The target is a PIN domain-containing protein from Campylobacterales, and the binder is a designed miniprotein of 70 residues.

Target sequence: MKTIYLLDTNIISYLADPNSPYRDKIKKKLLSLSEDDIVSVSIITLYELSYGLNTFDGASENKYIFEDGLMFIREYLDIYSLDIAEVDIFGILKSEYKESTGIAKTAIKKKDLDFLILATAINHNAVLVSNDTIFSKIAQTSPNLKYENWTK
Starting binder: SLSSVQRYGTNLNGVDMLPELRKIEDIDEVKKIIQEELDKTENPEAKEVAKKFFDRQLKHLEKAQKEKKQ

This is the structural model for those sequences.
């Protein structure tokens, strides 16, 4: 049976950076996947990498991280656009997170990109791959979220 | 035909080489090392992935060397 893995922006960035402290662990896990498995990203990740690419000086090593990731993703990975089916998933999960944690309105707004990526993962029945602890918390209360942290 | 996992692995092997390639000041030596790595790669799909990766990185290495000399 094939599994869809949706890598978040941080995971992509760690893989692209040869000096990242998590890179070897993430790479080892990636290479252990079945050849039938699908590696994918949300279009939100492309937006984030594009912004990152355009904020660095021309010779910065960090610019290479975002440029390589963007080019590789465009060429070789499955990319999921946002879908109308994800609108209610986004709203419900964001509201539930605010209620259960008491997070301030201004602070939860900073997590909107995470909730968009999350909704895409659920819509495709994908395993969301991330090191952000928000997703481990959400997985405890949402049975539809499959989550893995490849930095551990 | 290579899987997405195998294509990603090939690209990441190239990323692994970047720290050492960045230490080399002679750009012709860098190009020689890259060509040797490409020549070792027999699978044509893997070679294409690696070549695209190194083409991108070589442009950045050349630009960075020119800026250091100014």

Every structure described here was modelled, and whether a mutation helped, hurt or made no difference was likewise judged by computation, not at the bench.

## Round 1: Q57M and H60F

The first round changed neighboring parts of the binder's helix 3. Gln57 sat at the edge of the interface, only grazing the target's Tyr64 and Asp68, while His60 packed against Tyr64. Q57M replaced a polar side chain with a greasy one, and H60F exchanged one aromatic ring for another that cannot hydrogen bond.

The pair ranked lower than the starting design, which remained the best design so far. The model did not settle on a trustworthy placement for the variant, so its new contacts can't be read. One possible reason is that two polar groups were lost beside an acidic residue, Asp68, but the round can't say which mutation mattered more.

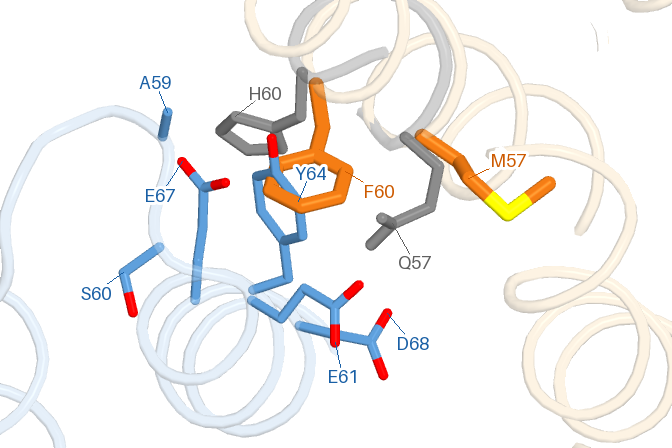
Q57M and H60F laid onto the earlier design's pose, with the old side chains in gray, the new ones in orange and target residues including Tyr64, Glu67 and Asp68 in blue. Here and below, any dashes link polar atoms that lie close in one sampled model; the text goes by what most predictions agree on, which may be fewer bonds.

## Round 2: R7M and N11F

Both mutations fell on helix 1 of the binder. Arg7 lay against the target's Phe72 and Tyr76. One helical turn along, Asn11 hydrogen bonded to Asp68 and also touched Phe72. R7M removed a positive charge, and N11F put an aromatic ring where a small polar group had been.

This variant ranked higher and became the best design so far, so both mutations were carried forward. Met7 kept the contacts with Phe72 and Tyr76, while Phe11 lay against Asp68, Gly69 and Phe72. The hydrogen bond from position 11 was gone, but the binder's Arg56 still paired with Asp68. The likely gain is more nonpolar surface against the target's aromatic residues, though the two mutations were not tested separately.

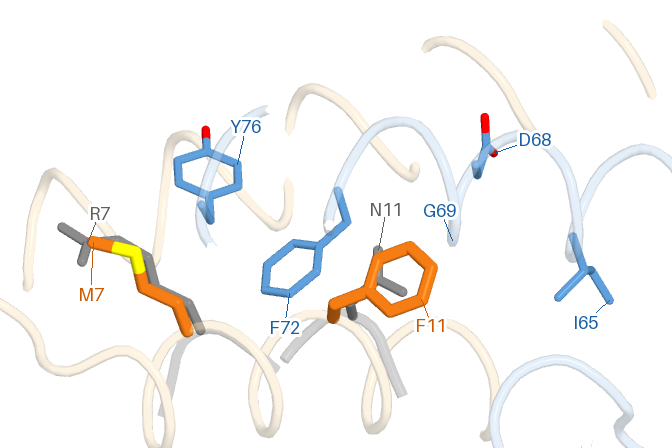
R7M and N11F beside the target's Ile65, Asp68, Gly69, Phe72 and Tyr76.

## Round 3: M7E and Y8F

Met7 now rested on Phe72 and Tyr76. Next to it, Tyr8 reached into a greasy pocket formed by the target's Ile12, Leu15, Leu30, Val39, Phe72 and Leu77. M7E introduced a negative charge, and Y8F removed only the tyrosine's hydroxyl.

The double mutant ranked far lower, and the best design so far was kept. Glu7 still lay against Phe72 and Tyr76, and Phe8 touched everything Tyr8 had. Contacts were lost elsewhere, including Val15 with Ile65 and Phe53 with Asp68. A charged group pressed against aromatic rings is a plausible cause, but this round alone can't separate it from the change next door.

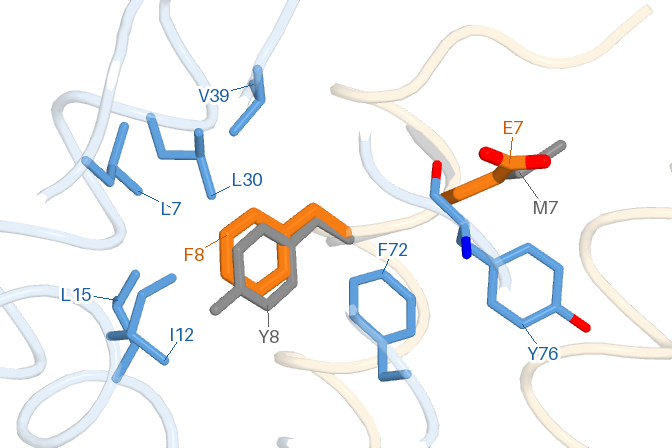
M7E and Y8F near target residues including Leu15, Leu30, Val39, Phe72 and Tyr76.

## Round 4: Y8F

Here Y8F was made by itself. Tyr8 filled the same pocket as before, lined by Ile12, Leu15, Leu30, Val39, Phe72 and Leu77, and the mutation again removed just the hydroxyl.

The variant ranked about level with its parent, so the change is predicted to be harmless, and it was not carried forward. Phe8 kept every pocket contact. The hydroxyl therefore seems to contribute little, while the ring does the filling. The result also shifts suspicion for round 3 toward M7E, although an effect of the combination remains possible.

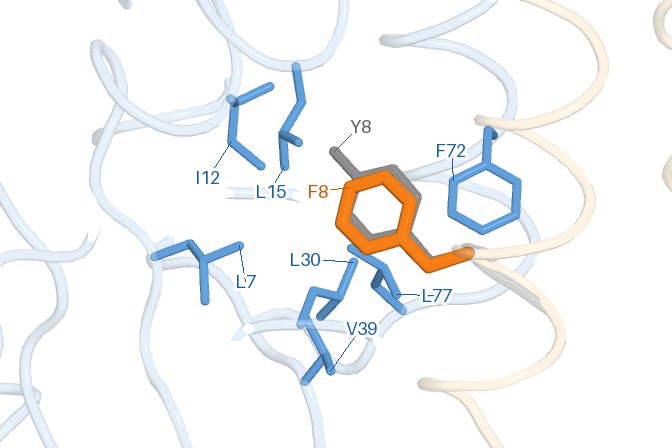
Y8F in the pocket formed by the target's Leu7, Ile12, Leu15, Leu30, Val39, Phe72 and Leu77.

## Round 5: R22F and Q57M

Arg22, near the end of helix 1, formed a salt bridge with the target's Glu61. On helix 3, Gln57 hydrogen bonded to Asp68 in the current best design. R22F gave up a charge for an aromatic ring, and Q57M gave up a polar group for a flexible nonpolar one.

Together they ranked lower, and neither was kept. Phe22 lay against Glu61 and Ile65, but the salt bridge was gone. Met57 made only slight contact with Tyr64, Ile65 and Asp68, and Val15 lost its touch on Ile65. A likely contributor is the loss of polar partners for the target's acidic residues, with the share of each mutation unknown.

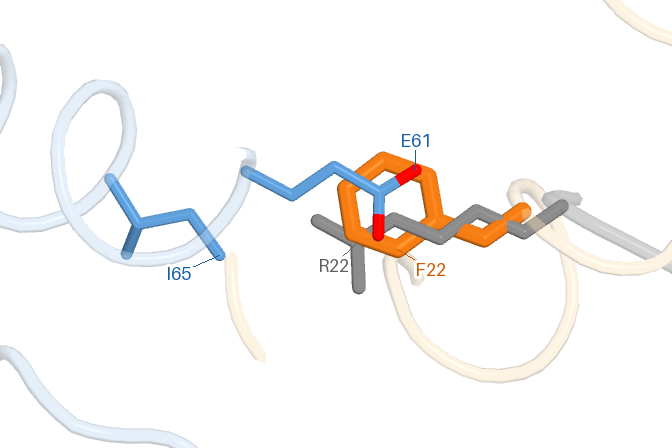
R22F beside the target's Glu61 and Ile65.

## Round 6: F11L and D16S

Phe11 lay over Asp68, Gly69 and Phe72. Further along helix 1, Asp16 formed salt bridges with the target's Arg23 and Lys27. F11L swapped the flat ring for a smaller branched side chain, and D16S replaced a negative charge with a neutral hydroxyl.

The variant ranked far lower, leaving the best design so far unchanged. The model no longer gave a dependable placement, so there are no new contacts to interpret. The mutations removed an aromatic contact and an acid facing two positive charges. Either loss could plausibly hurt, and the round does not divide the blame.

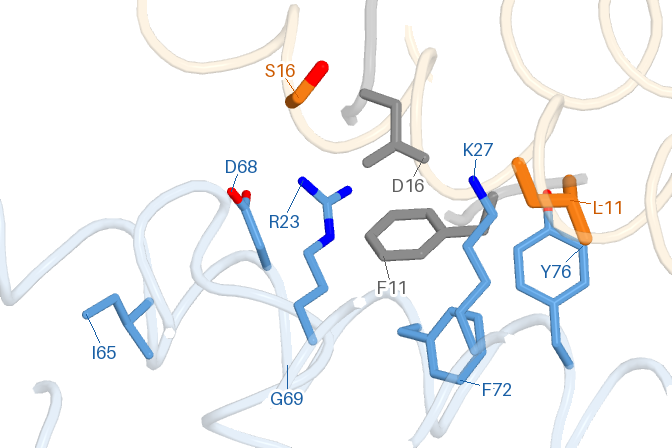
F11L and D16S near target residues including Arg23, Lys27, Asp68, Gly69 and Phe72.

## Round 7: R22I

This round returned to Arg22 and its salt bridge with Glu61, changing nothing else. R22I replaced the long charged side chain with a shorter nonpolar one.

It ranked about the same as the best design so far, which was retained. Ile22 still touched Glu61, now without a salt bridge. Elsewhere, the binder's Pro19 met the target's Pro18, while the binder's Asp16 came close to the target's Asp24, a pairing of like charges. The simplest inference is that the salt bridge at position 22 adds little to predicted binding. Its loss is thus a weak explanation for round 5.

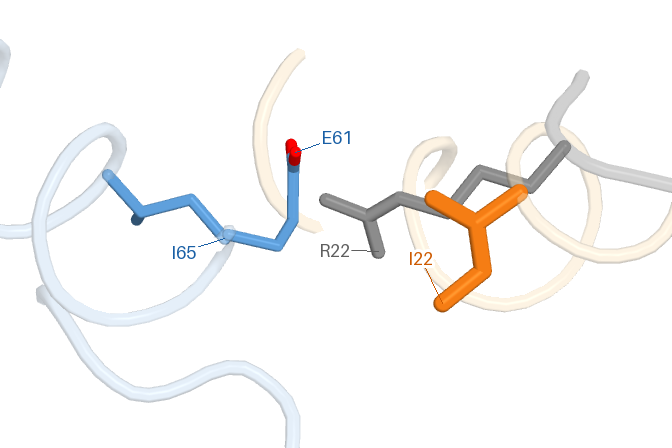
R22I beside the target's Glu61 and Ile65.

## Round 8: Y8I

Tyr8 was still the residue filling the pocket between Ile12, Leu15, Leu30, Val39, Phe72 and Leu77. Y8I kept the position nonpolar but took away its aromatic ring.

The mutation is predicted to be very harmful: the variant ranked far lower and was dropped. Ile8 still met Leu30, Val39, Phe72 and Leu77, but no longer reached Ile12 or Leu15. Nearby, Ser3 and Ser4 lost their hydrogen bonds to the backbone of Glu35 and Val39. Set beside the harmless Y8F, this suggests that the pocket needs the size of an aromatic ring, not merely a greasy side chain.

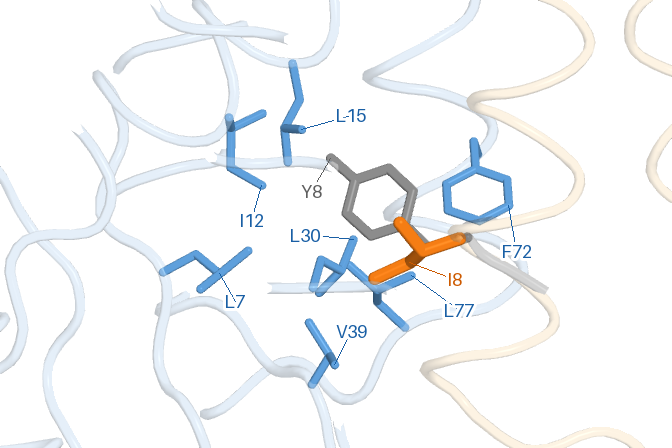
Y8I in the pocket lined by Leu7, Ile12, Leu15, Leu30, Val39, Phe72 and Leu77 of the target.

## Round 9: V15E and K52M

Val15 on helix 1 packed against the target's Arg23 and Ile65. Lys52 on helix 3 formed a salt bridge with Glu75. V15E added a negative charge, and K52M removed a positive one.

The pair ranked lower, so the best design so far stood. Glu15 did form a salt bridge with Arg23, and Met52 lay against Tyr76. Arg56 also gained a salt bridge with Glu67. Against that, position 15 lost Ile65, as did Leu18, and Lys52's salt bridge disappeared. The new charge pair apparently did not repay these losses, but which mutation cost more is unclear.

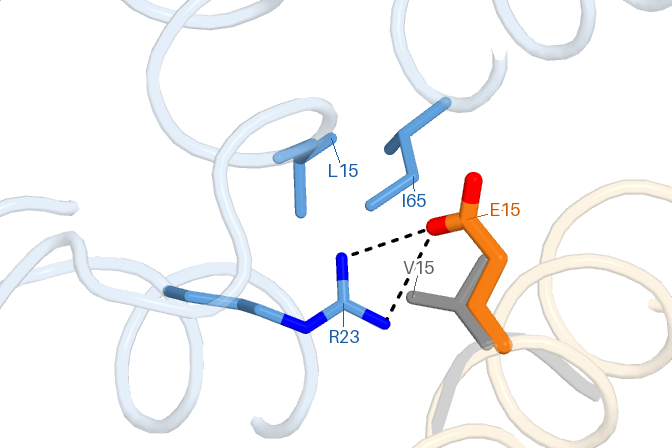
V15E near the target's Leu15, Arg23 and Ile65.

## Round 10: S4F and V15E

Ser4, at the start of helix 1, used its side chain to hydrogen bond to the backbone of the target's Val39. Val15 again rested on Arg23 and Ile65. S4F brought in a large aromatic ring, and V15E a negative charge.

This combination also ranked lower and was set aside. Phe4 found plenty of nonpolar surface on Leu30, Val39, Phe72 and Leu77, and Glu15 formed salt bridges with Arg23 and Lys27. Yet Tyr8 lost Ile12, and Ser3 lost its hydrogen bond to the backbone of Glu35. One reading is that the bulky ring disturbed its neighbors. V15E may have contributed as well.

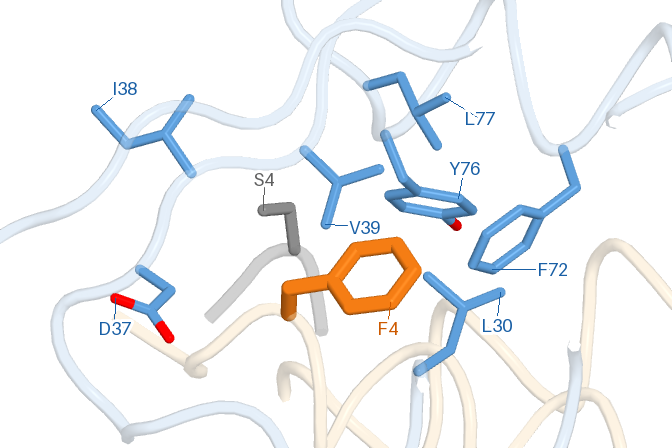
S4F near target residues including Leu30, Val39, Phe72, Tyr76 and Leu77.

## Round 11: D16L and R56K

Asp16 held its salt bridges with Arg23 and Lys27. On helix 3, Arg56 paired with Asp68 and lay against Met71. D16L replaced the acid with a greasy side chain, while R56K kept the positive charge on a differently shaped one.

The variant ranked far lower, and the best design so far did not change. No reliable placement emerged from the model, so the new contacts are unknown. Since lysine preserves the charge at position 56, losing the acid opposite Arg23 and Lys27 is the likelier problem, but arginine's particular shape could matter too.

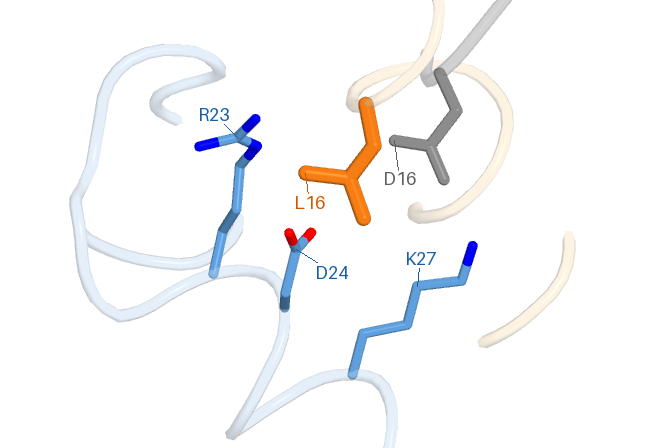
D16L near the target's Arg23, Asp24 and Lys27.

## Round 12: V49I

Val49 sat on helix 3, against the target's Phe72 and Tyr76. V49I made this nonpolar side chain slightly larger without changing its character.

The mutation is predicted to be helpful. The variant ranked higher, became the best design so far and carried Ile49 forward. Ile49 touched the same residues as Val49, so the list of contacts doesn't explain the gain by itself. A little more nonpolar surface against the aromatic pair is a reasonable inference.

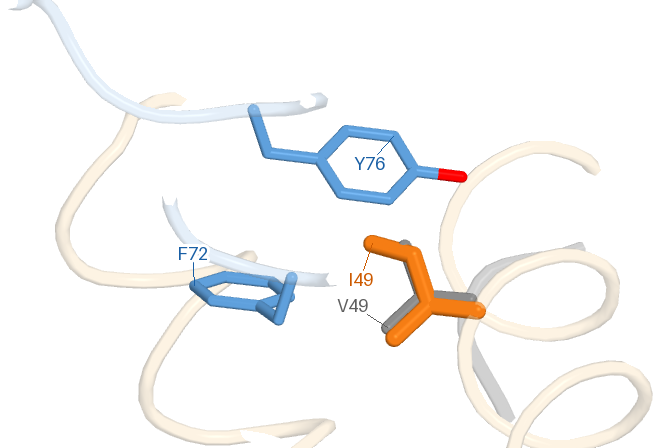
V49I beside the target's Phe72 and Tyr76.

## Round 13: Y8F and I49A

Tyr8 occupied its usual pocket, and the new Ile49 lay against Phe72 and Tyr76. Y8F removed the hydroxyl once more, while I49A cut the isoleucine down to a single methyl group.

The pair ranked lower and was not kept. Phe8 held all of the pocket contacts and added Leu7. Ala49 reached Tyr76 but not Phe72, and Asn13 lost its hydrogen bond to Lys27. Because Y8F was harmless alone in round 4, the shrunken side chain at position 49 is the likelier cause, though that comparison was made in an earlier parent.

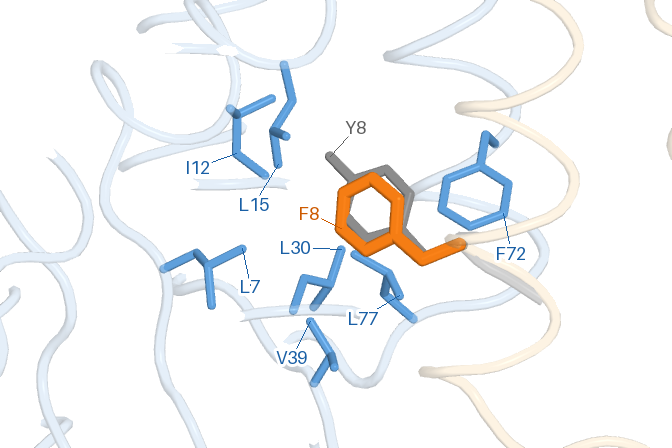
Y8F in the pocket formed by Leu7, Ile12, Leu15, Leu30, Val39, Phe72 and Leu77 of the target.

## Round 14: Y8E

Tyr8 still lay among Ile12, Leu15, Leu30, Val39, Phe72 and Leu77. Y8E put a negatively charged, nonaromatic side chain in its place.

It ranked far lower, and Tyr8 stayed. The model could not place this variant dependably, so no replacement contacts can be described. The likely reason is simple: a charge is costly to bury among nonpolar side chains, and glutamate offers no ring to fill the space.

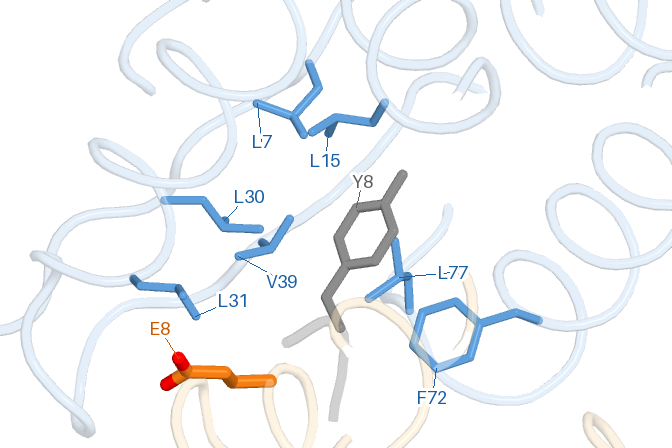
Y8E laid onto the earlier design's pose, near target residues including Leu15, Leu30, Val39, Phe72 and Leu77.

## Round 15: I49L and K52L

Ile49 packed against Phe72 and Tyr76, and Lys52 formed its salt bridge with Glu75. I49L merely moved the branch in a nonpolar side chain, whereas K52L erased a positive charge.

Together they ranked far lower, so the best design so far was retained. Leu49 touched the same residues as Ile49. Leu52 made only marginal contact with Tyr76, and the salt bridge was lost, as was Gln6's hydrogen bond to Glu35. The missing charge opposite Glu75 is a plausible cause, but a poorer fit of leucine at position 49 can't be excluded.

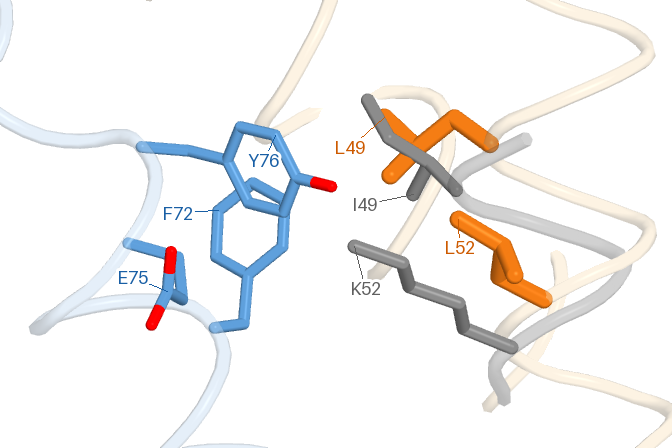
I49L and K52L near the target's Phe72, Glu75 and Tyr76.

## Round 16: G14V and K59P

Neither residue had a steady contact with the target. Gly14 sat on helix 1 and Lys59 on helix 3. G14V added a branched side chain, and K59P introduced a proline, which usually fits poorly in the middle of a helix.

The variant ranked higher and became the best design so far, with both mutations carried forward. Val14 and Pro59 still made no steady contact themselves. Around them, Phe53 gained Met71 and Phe72, the binder's Pro19 met the target's Pro18, and Ile49 lost Phe72. These shifts don't clearly explain the improvement, and the mutations were never separated.

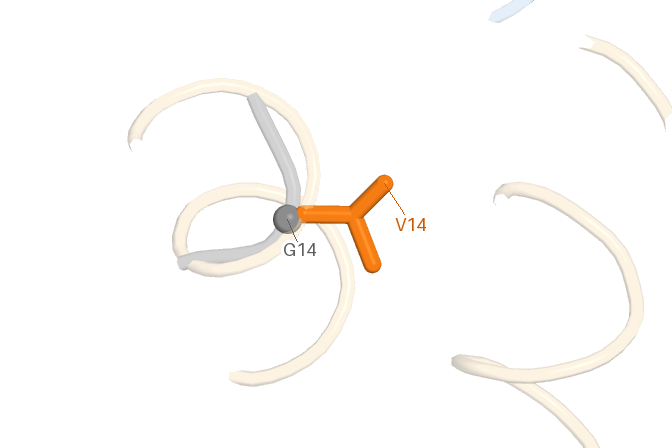
G14V on the binder, where no target residue is close enough to be drawn.

## Round 17: F11L and D16L

Phe11 covered Asp68, Gly69 and Phe72, while Asp16 bridged to Arg23 and Lys27. F11L replaced the ring with a smaller nonpolar side chain, and D16L replaced the acid with the same.

The result ranked far lower, and the best design so far remained in place. Again the model gave no dependable pose. As in round 6, an aromatic contact and a well-matched negative charge were removed together. The likely inference is that at least one of them is important, without showing which.

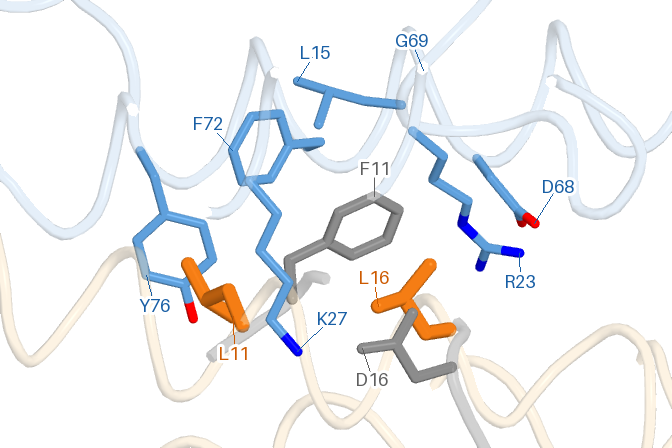
F11L and D16L near target residues including Arg23, Lys27, Asp68, Gly69 and Phe72.

## Round 18: S4V and L12E

Ser4 touched Val39 and hydrogen bonded to its backbone. Leu12, in the middle of helix 1, packed against Leu15 and Lys27, while its own backbone hydrogen bonded to Arg23. S4V removed a hydroxyl, and L12E exchanged a greasy side chain for an acidic one.

The pair ranked lower and was not adopted. Val4 still touched Val39. Glu12 formed salt bridges with Arg23 and Lys27 but lost Leu15, and Tyr8 lost Val39 and Leu77. New charge pairs apparently did not make up for the disrupted nonpolar packing, though S4V may share the blame.

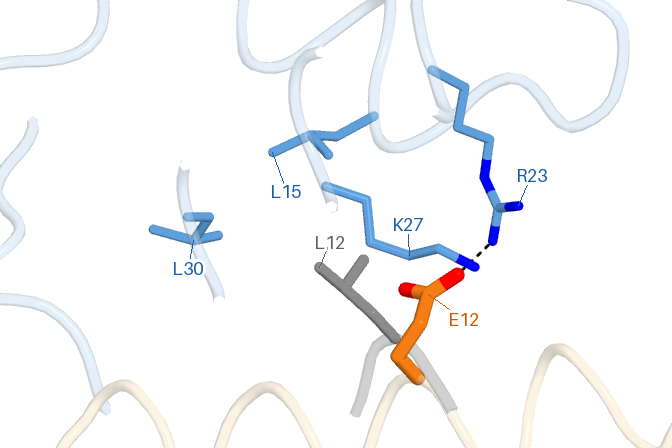
L12E near the target's Leu15, Arg23, Lys27 and Leu30.

## Round 19: L12G

Leu12 was changed alone this time. Its side chain lay against Leu15 and Lys27, and its backbone hydrogen bonded to Arg23. L12G deleted the side chain altogether.

The variant ranked far lower, so Leu12 was kept. Gly12 retained the backbone hydrogen bond to Arg23 but lost the contacts with Leu15 and Lys27. That points to the leucine side chain as important, although glycine can also loosen a helix.

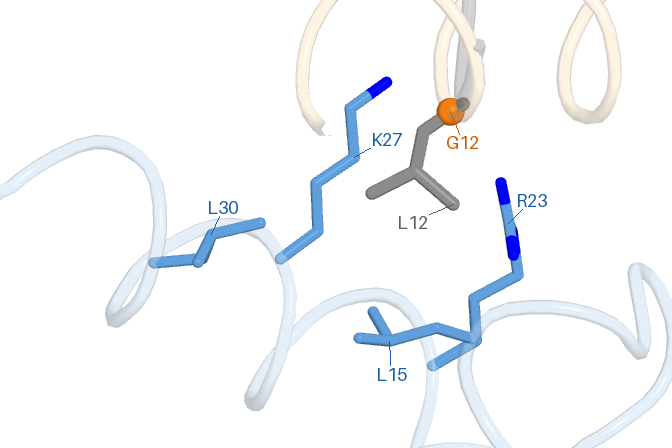
L12G near the target's Leu15, Arg23, Lys27 and Leu30.

## The final design

The overall best was the design from round 16, carrying R7M, N11F, G14V, V49I and K59P. It ranked far higher than the start, and its modelled interface is confident.

Final binder: SLSSVQMYGTFLNVVDMLPELRKIEDIDEVKKIIQEELDKTENPEAKEIAKKFFDRQLPHLEKAQKEKKQ

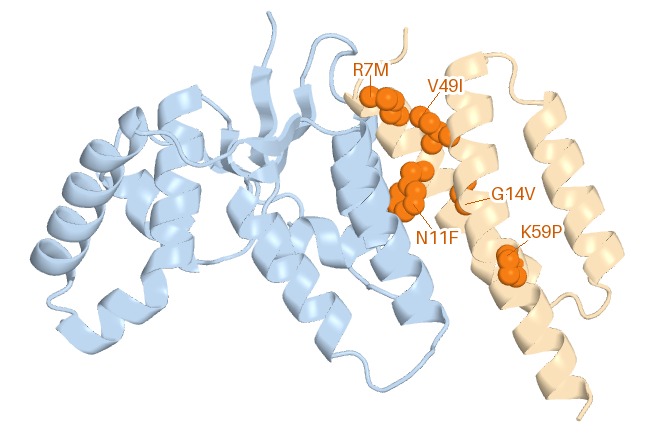
The whole final complex, with the target in pale blue, the binder in pale orange and the side chains that differ from the start as orange spheres.

## What this target wants from a binder

The predictions favor a greasy, aromatic-rich face on helix 1. Position 8 is the clearest case: it needs a large aromatic ring for the pocket around Leu15, Leu30, Val39, Phe72 and Leu77. Tyrosine and phenylalanine both serve, while isoleucine and glutamate are predicted to be very harmful. Leucine is favored at position 12, where its side chain matters beyond the backbone hydrogen bond to Arg23.

Other lessons carry more doubt because mutations came together. Methionine at 7 and phenylalanine at 11 suit the surface around Phe72, and an acid at 7 looks risky. Aspartate at 16 matches Arg23 and Lys27, and every variant lacking it ranked far lower, always with a second mutation present. Valine at 15 looks preferable to glutamate, even though glutamate can pair with Arg23.

On helix 3, isoleucine is favored over valine at 49, and alanine there is probably too small. Lysine at 52 suits Glu75, and polar glutamine at 57 and positive arginine at 56 suit Asp68, though none of these was isolated. By contrast, the salt bridge from position 22 to Glu61 appears dispensable, since isoleucine did about as well.

The broad advice is to fill the pocket with an aromatic ring, keep charges off the greasy surface, and place them opposite the target's own charged residues. A new salt bridge is not predicted to compensate reliably for lost nonpolar packing. Finally, the gain from G14V and K59P is a reminder that residues away from the interface can matter for reasons the contacts don't reveal.